Client: The target is an IPExxxVDY family protein from Bacteroidota: MKKKKFVIDFDGHQDYTIFNITSSQPDFRIAYLLNKHLGLQLQRDENMLVKKSSNSDPQQFSFFSYTRDMRTTYYLIHDLSDQEPLIKNFFLLIHGFLIELEQNELVTTINKIPEILSVNQLNLIDKQSIRKSQNKSTELLNLILTELEYHILTIAKQKNETKIQLKQTDRERNKRLRSE

The starting minibinder is: MILKLSDDFDKEELKFLFQYLKVDLKNGKINPKSFKRYDEEQAKKYFGMSYNELYEKLKKKLK

Co-folded model of the target and the binder:
Amino acid sequence: MKKKKFVIDFDGHQDYTIFNITSSQPDFRIAYLLNKHLGLQLQRDENMLVKKSSNSDPQQFSFFSYTRDMRTTYYLIHDLSDQEPLIKNFFLLIHGFLIELEQNELVTTINKIPEILSVNQLNLIDKQSIRKSQNKSTELLNLILTELEYHILTIAKQKNETKIQLKQTDRERNKRLRSE
Amino acid sequence: MILKLSDDFDKEELKFLFQYLKVDLKNGKINPKSFKRYDEEQAKKYFGMSYNELYEKLKKKLK
């Protein structure tokens, strides 16, 4: 059995389990296949912006998310500038606790999907993985986590503002109905 | 690679693709401009047609 990482937190990005998935298929098909085979309900939301340097325009990433039982949130993201026809890279990020058995079953299930070429766990604290990935991959992963956290907060803020507006509308309607 | 709606997709996947392509036009809080540009590129890249052509074909197939 290959050792799986139940990552011990070392900064504000604790509790992420991260996989790289490769496929020739478009992002919407990967999201569908993950929903079908893992029992998820990944939904498309606003594209995530990633600014790779202070001098570059932000790059758009497609963004899908799903929260299970208010405990575990799955994110699927993909760089929309990726022009590779045969081997596209997708990040599956899971926020929350997954025990080793759950991680092994997830990997086993994903590996059985014919449209998926590979699934590999990425580990921020694994020095061997960092060295093999050649700093560029580590820098990209760290950047993606930072931008993901910002994107999640931005979406949550927008949804809260909508809920507050709906509450205020309902309160005013109820006030009018009580009038003679 | 060009995908065929009748050959490469079952009905549940067509429903998912239709929802994926459905721009949140009534919720101006999501950035529909970035969805619109990306959806147009995806329709051309993977289906060889415009977004509107793809959208209408999906709508017809799901009736």

Where does it sit?

Consultant: Over the target's helical residues Phe28, Arg29, Ala31 and Tyr32, nearby Pro26 and Phe64, and a polar loop spanning Arg44 to Asn47. Every structure and binding effect here comes from prediction, not laboratory measurement.

Client: What about giving the binder phenylalanine in place of Leu3, asparagine in place of Asp39 and isoleucine in place of Lys59?

Consultant: Predicted binding is improved, making this the baseline. Leu3 met only the target's Pro26, while the larger ring also reaches Phe28 and Arg29, plausibly burying more surface. Asn39 trades a salt bridge to target Arg44 for a hydrogen bond, and position 59 stays off the interface. No substitution earns sole credit.

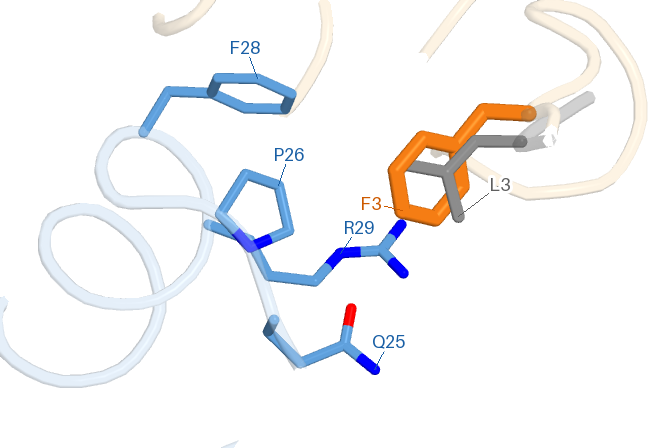
Phenylalanine (orange) in place of Leu3 (gray), with target Pro26, Phe28 and Arg29 (blue). Here and below, any dashes link polar atoms that lie close in one sampled model; the text goes by what most predictions agree on, which may be fewer bonds.

Client: Glutamate in place of Phe9 and phenylalanine in place of Tyr46?

Consultant: This variant ranks far lower, with no reliable placement. Both original rings lay against target Phe28, where a charged glutamate probably fits poorly, though Tyr46's lost hydroxyl could also matter.

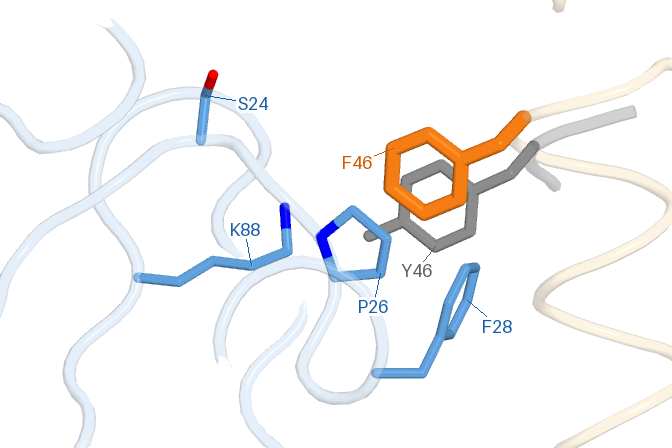
Phenylalanine in place of Tyr46, near target Pro26 and Phe28.

Client: Leucine in place of Phe3, aspartate in place of Leu17 and leucine in place of Lys26?

Consultant: Expect a much weaker binder, which the model cannot dock convincingly. Leu3 was tolerated initially and Lys26 had no lasting contact, so I suspect Asp17, which puts charge where leucine covered target Phe28.

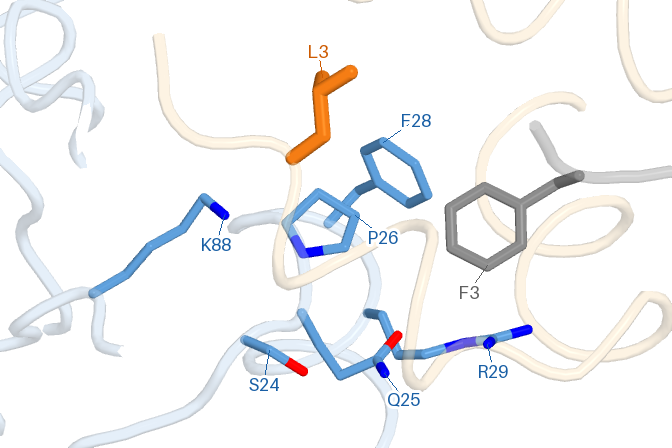
Leucine in place of Phe3, overlaid on the baseline pose near target Pro26, Phe28 and Arg29.

Client: Tyrosine in place of Glu13, proline in place of Leu21 and phenylalanine in place of Tyr38?

Consultant: Predicted binding is sharply reduced, and the pose is uncertain. Glu13's salt bridge to target Arg29 is forfeited, and proline may disrupt the binder's first helix. Phe38 retains the ring that met target Leu80.

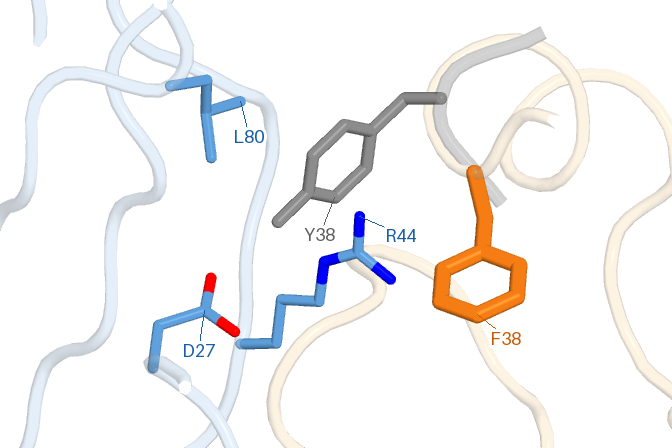
Phenylalanine in place of Tyr38, overlaid on the baseline pose near target Asp27, Arg44 and Leu80.

Client: Aspartate in place of Glu12 and glutamine in place of Tyr38?

Consultant: They are predicted to stabilize the complex, and become the baseline. Position 12 grazes target Tyr32 either way. The likelier contributor is Gln38, whose amide exchanges packing against target Leu80 for hydrogen bonds to Arg44 and Asn47.

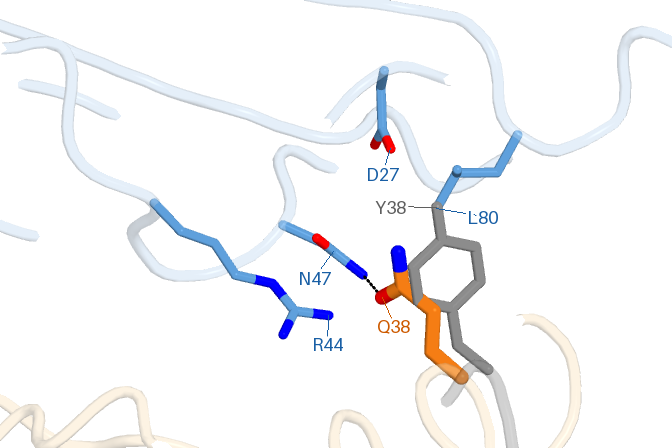
Glutamine in place of Tyr38, with target Arg44, Asn47 and Leu80.

Client: Leucine in place of Phe3, tryptophan in place of Phe16 and asparagine in place of Gln38?

Consultant: That ranks far lower. Leu3 loses target Arg29, and the shorter Asn38 only brushes Arg44 and Asn47. Trp16 hydrogen-bonds to target Phe28's backbone but stops packing against that residue. Any of these could hurt.

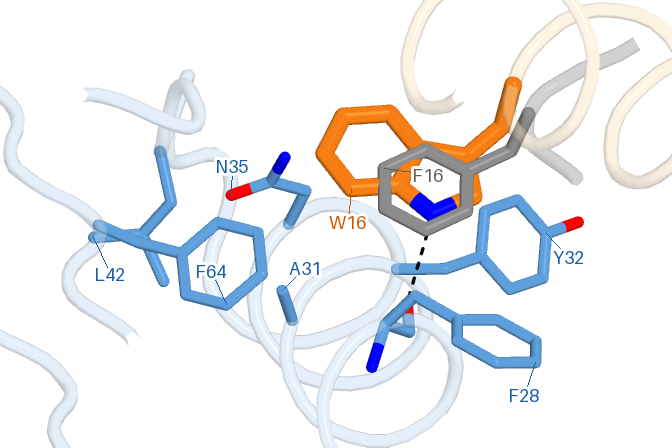
Tryptophan in place of Phe16, among target Phe28, Ala31, Tyr32 and Phe64.

Client: Serine in place of Asp8, tyrosine in place of Phe16 and isoleucine in place of Lys26?

Consultant: It is expected to be a weaker binder. Ser8 preserves a backbone hydrogen bond to target Arg29, and position 26 hardly participates. Tyr16 hydrogen-bonds to target Leu42's backbone but, like tryptophan, gives up Phe28 packing, perhaps a poor trade.

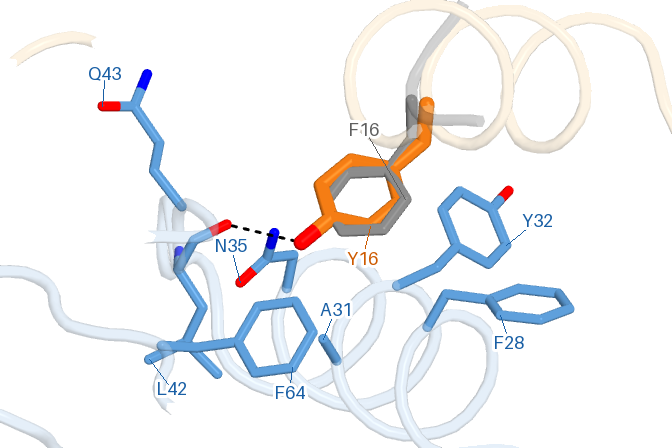
Tyrosine in place of Phe16, near target Phe28, Tyr32 and Leu42.

Client: Phenylalanine in place of Glu13 and threonine in place of Ser34?

Consultant: Predicted binding is essentially unchanged, so the baseline stands. Phe13 lies against target Phe28, Arg29 and Tyr32, possibly offsetting the lost Arg29 salt bridge and hydrogen bonds lost elsewhere. Position 34 gives up only a marginal contact.

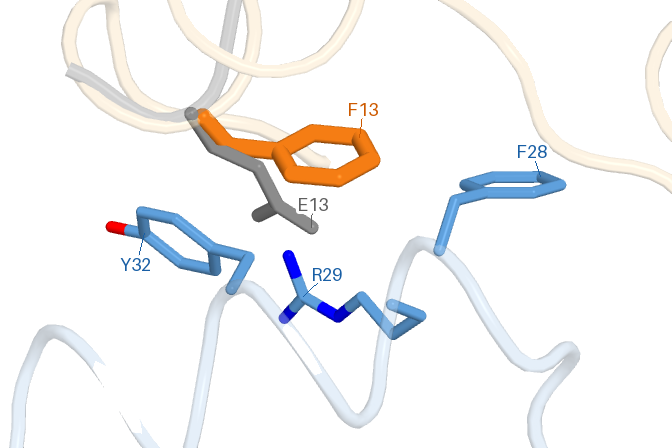
Phenylalanine in place of Glu13, with target Phe28, Arg29 and Tyr32.

Client: Threonine in place of Phe3 and valine in place of Glu13?

Consultant: The variant ranks far lower and finds no dependable pose. Both originals engaged target Arg29. Valine probably supplies neither glutamate's charge nor phenylalanine's broad surface, and threonine offers Pro26 less cover.

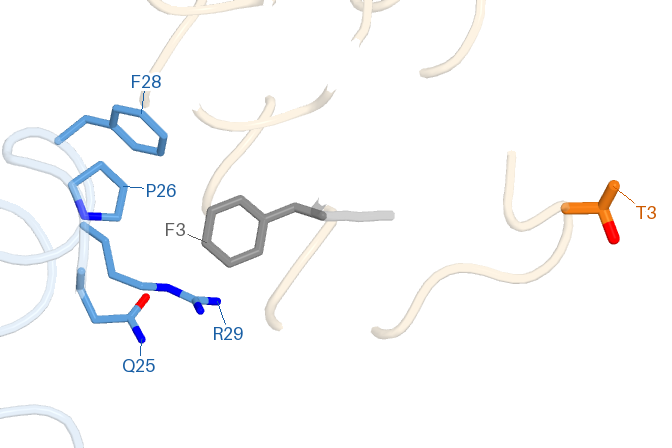
Threonine in place of Phe3, overlaid on the baseline pose near target Pro26, Phe28 and Arg29.

Client: Tyrosine in place of Phe9 and histidine in place of Phe35?

Consultant: They are predicted to destabilize the complex greatly, leaving its arrangement unclear. Phe9 only skimmed target Arg29 here, whereas Phe35 rested against Arg44 and Glu46. Smaller, more polar histidine may cover those side chains less well.

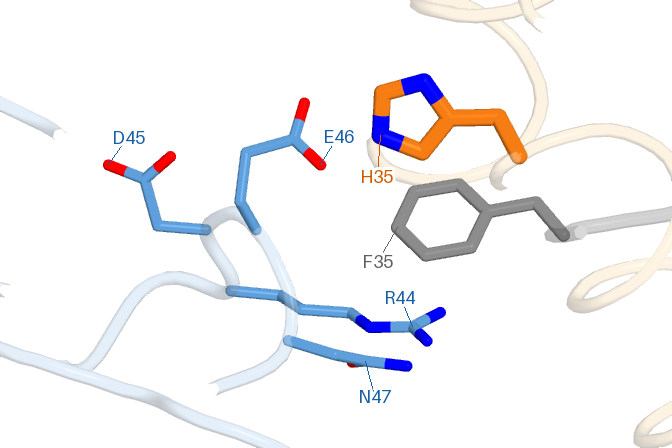
Histidine in place of Phe35, beside target Arg44, Asp45 and Glu46.

Client: Glutamine in place of Met1, threonine in place of Asn27 and threonine in place of Gln42?

Consultant: This ranks higher and becomes the baseline, though the substituted residues' contacts don't explain why. Gln1 scarcely meets the target, and the threonines drop contacts with its Lys159 and Asp27. The benefit may be indirect: binder Phe3 regains target Phe28, and binder Ser34 hydrogen-bonds to Glu46.

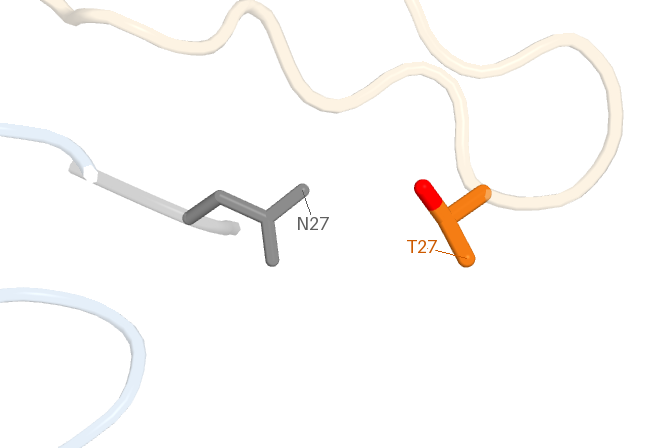
Threonine in place of Asn27, with the earlier binder overlaid on the new pose and no target residue nearby.

Client: Lysine in place of Ile2, isoleucine in place of Phe18 and lysine in place of Pro32?

Consultant: Predicted binding is reduced, although Lys32 forms a salt bridge with target Glu46, which proline merely rested against. Positions 2 and 18 stay off the interface. Proline's rigidity may help shape this binder loop.

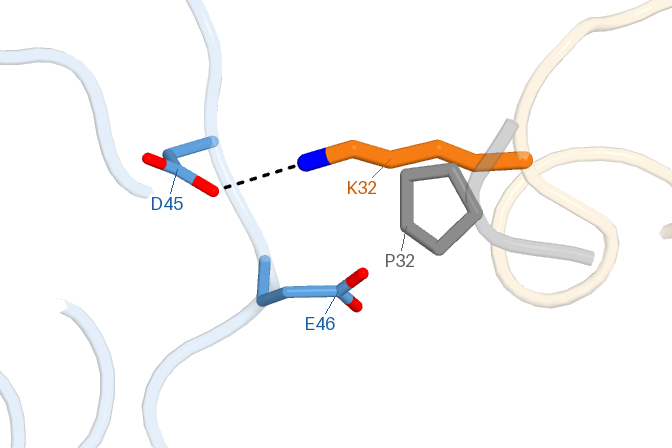
Lysine in place of Pro32, with target Asp45 and Glu46.

Client: Glutamate in place of Asp7, isoleucine in place of Phe18 and glutamate in place of Lys33?

Consultant: It ranks about level, so the baseline stays. None contacts the target consistently, before or after. Ile18 seems tolerated, pointing to the lysines in the previous variant.

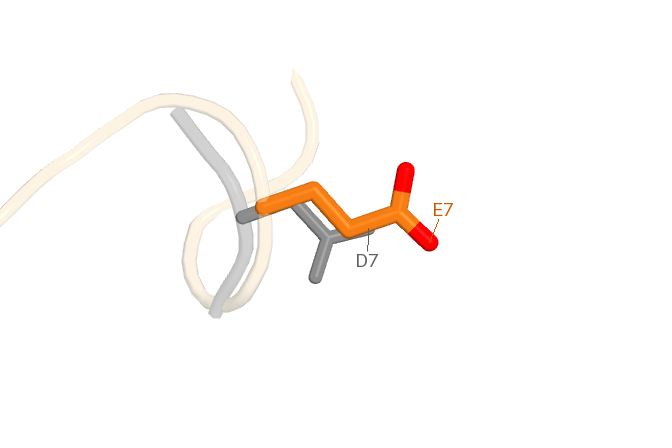
Glutamate in place of Asp7, with no target residue nearby.

Client: Lysine in place of Pro32 and glutamate in place of Gln38?

Consultant: Expect a weaker binder, despite salt bridges from Lys32 to target Asp45 and Glu46, and from Glu38 to Arg44. Exposed charge pairs often gain little over contact with water. Both Lys32 variants rank lower, though neither isolates it.

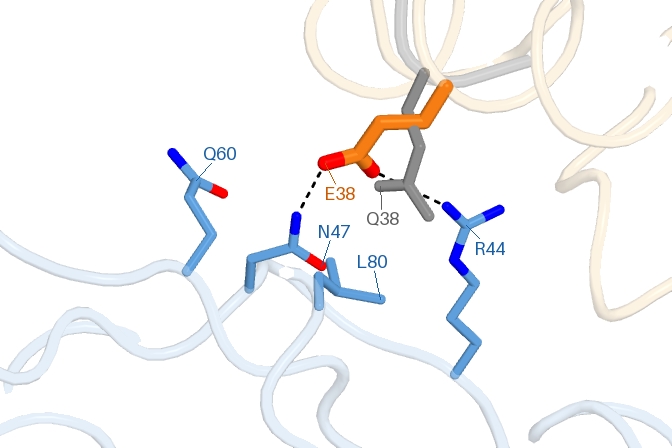
Glutamate in place of Gln38, with target Arg44 and Asn47.

Client: Aspartate in place of Gln1, threonine in place of Phe16 and arginine in place of Lys22?

Consultant: Predicted binding is greatly reduced. Phe16 nestled among target Phe28, Ala31, Tyr32 and Phe64, while little threonine reaches only Tyr32. That loss likely outweighs Arg22's new salt bridge to target Asp45. Position 1 loses just a glancing contact.

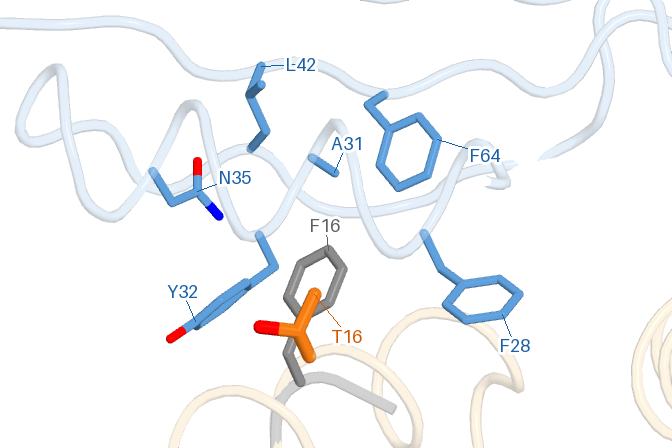
Threonine in place of Phe16, among target Phe28, Ala31, Tyr32 and Phe64.

Client: Which design leads overall?

Consultant: The baseline carrying substitutions Gln1, Phe3, Asp12, Thr27, Gln38, Asn39, Thr42 and Ile59 ranks far above the start, with a confidently predicted interface: QIFKLSDDFDKDELKFLFQYLKVDLKTGKINPKSFKRQNEETAKKYFGMSYNELYEKLIKKLK

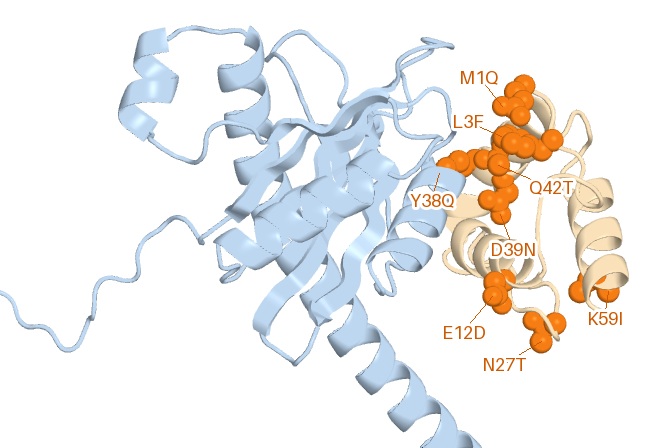
The final complex, with target pale blue, binder pale orange and substituted side chains as orange spheres.

Client: What does this target want?

Consultant: The predictions favor nonpolar cover around its Phe28, supplied by binder Phe3, Phe9, Phe16, Leu17, Tyr20, Tyr46 and Phe47. Binder position 13 suits glutamate or phenylalanine against target Arg29. Along the target's polar loop, they favor binder Pro32, Phe35 for packing and Gln38 for hydrogen bonds.

Since substitutions came in groups, the cautions are tentative: avoid charge against target Phe28, smaller or bulkier replacements for binder Phe16, proline within the first helix, and assuming that extra salt bridges help.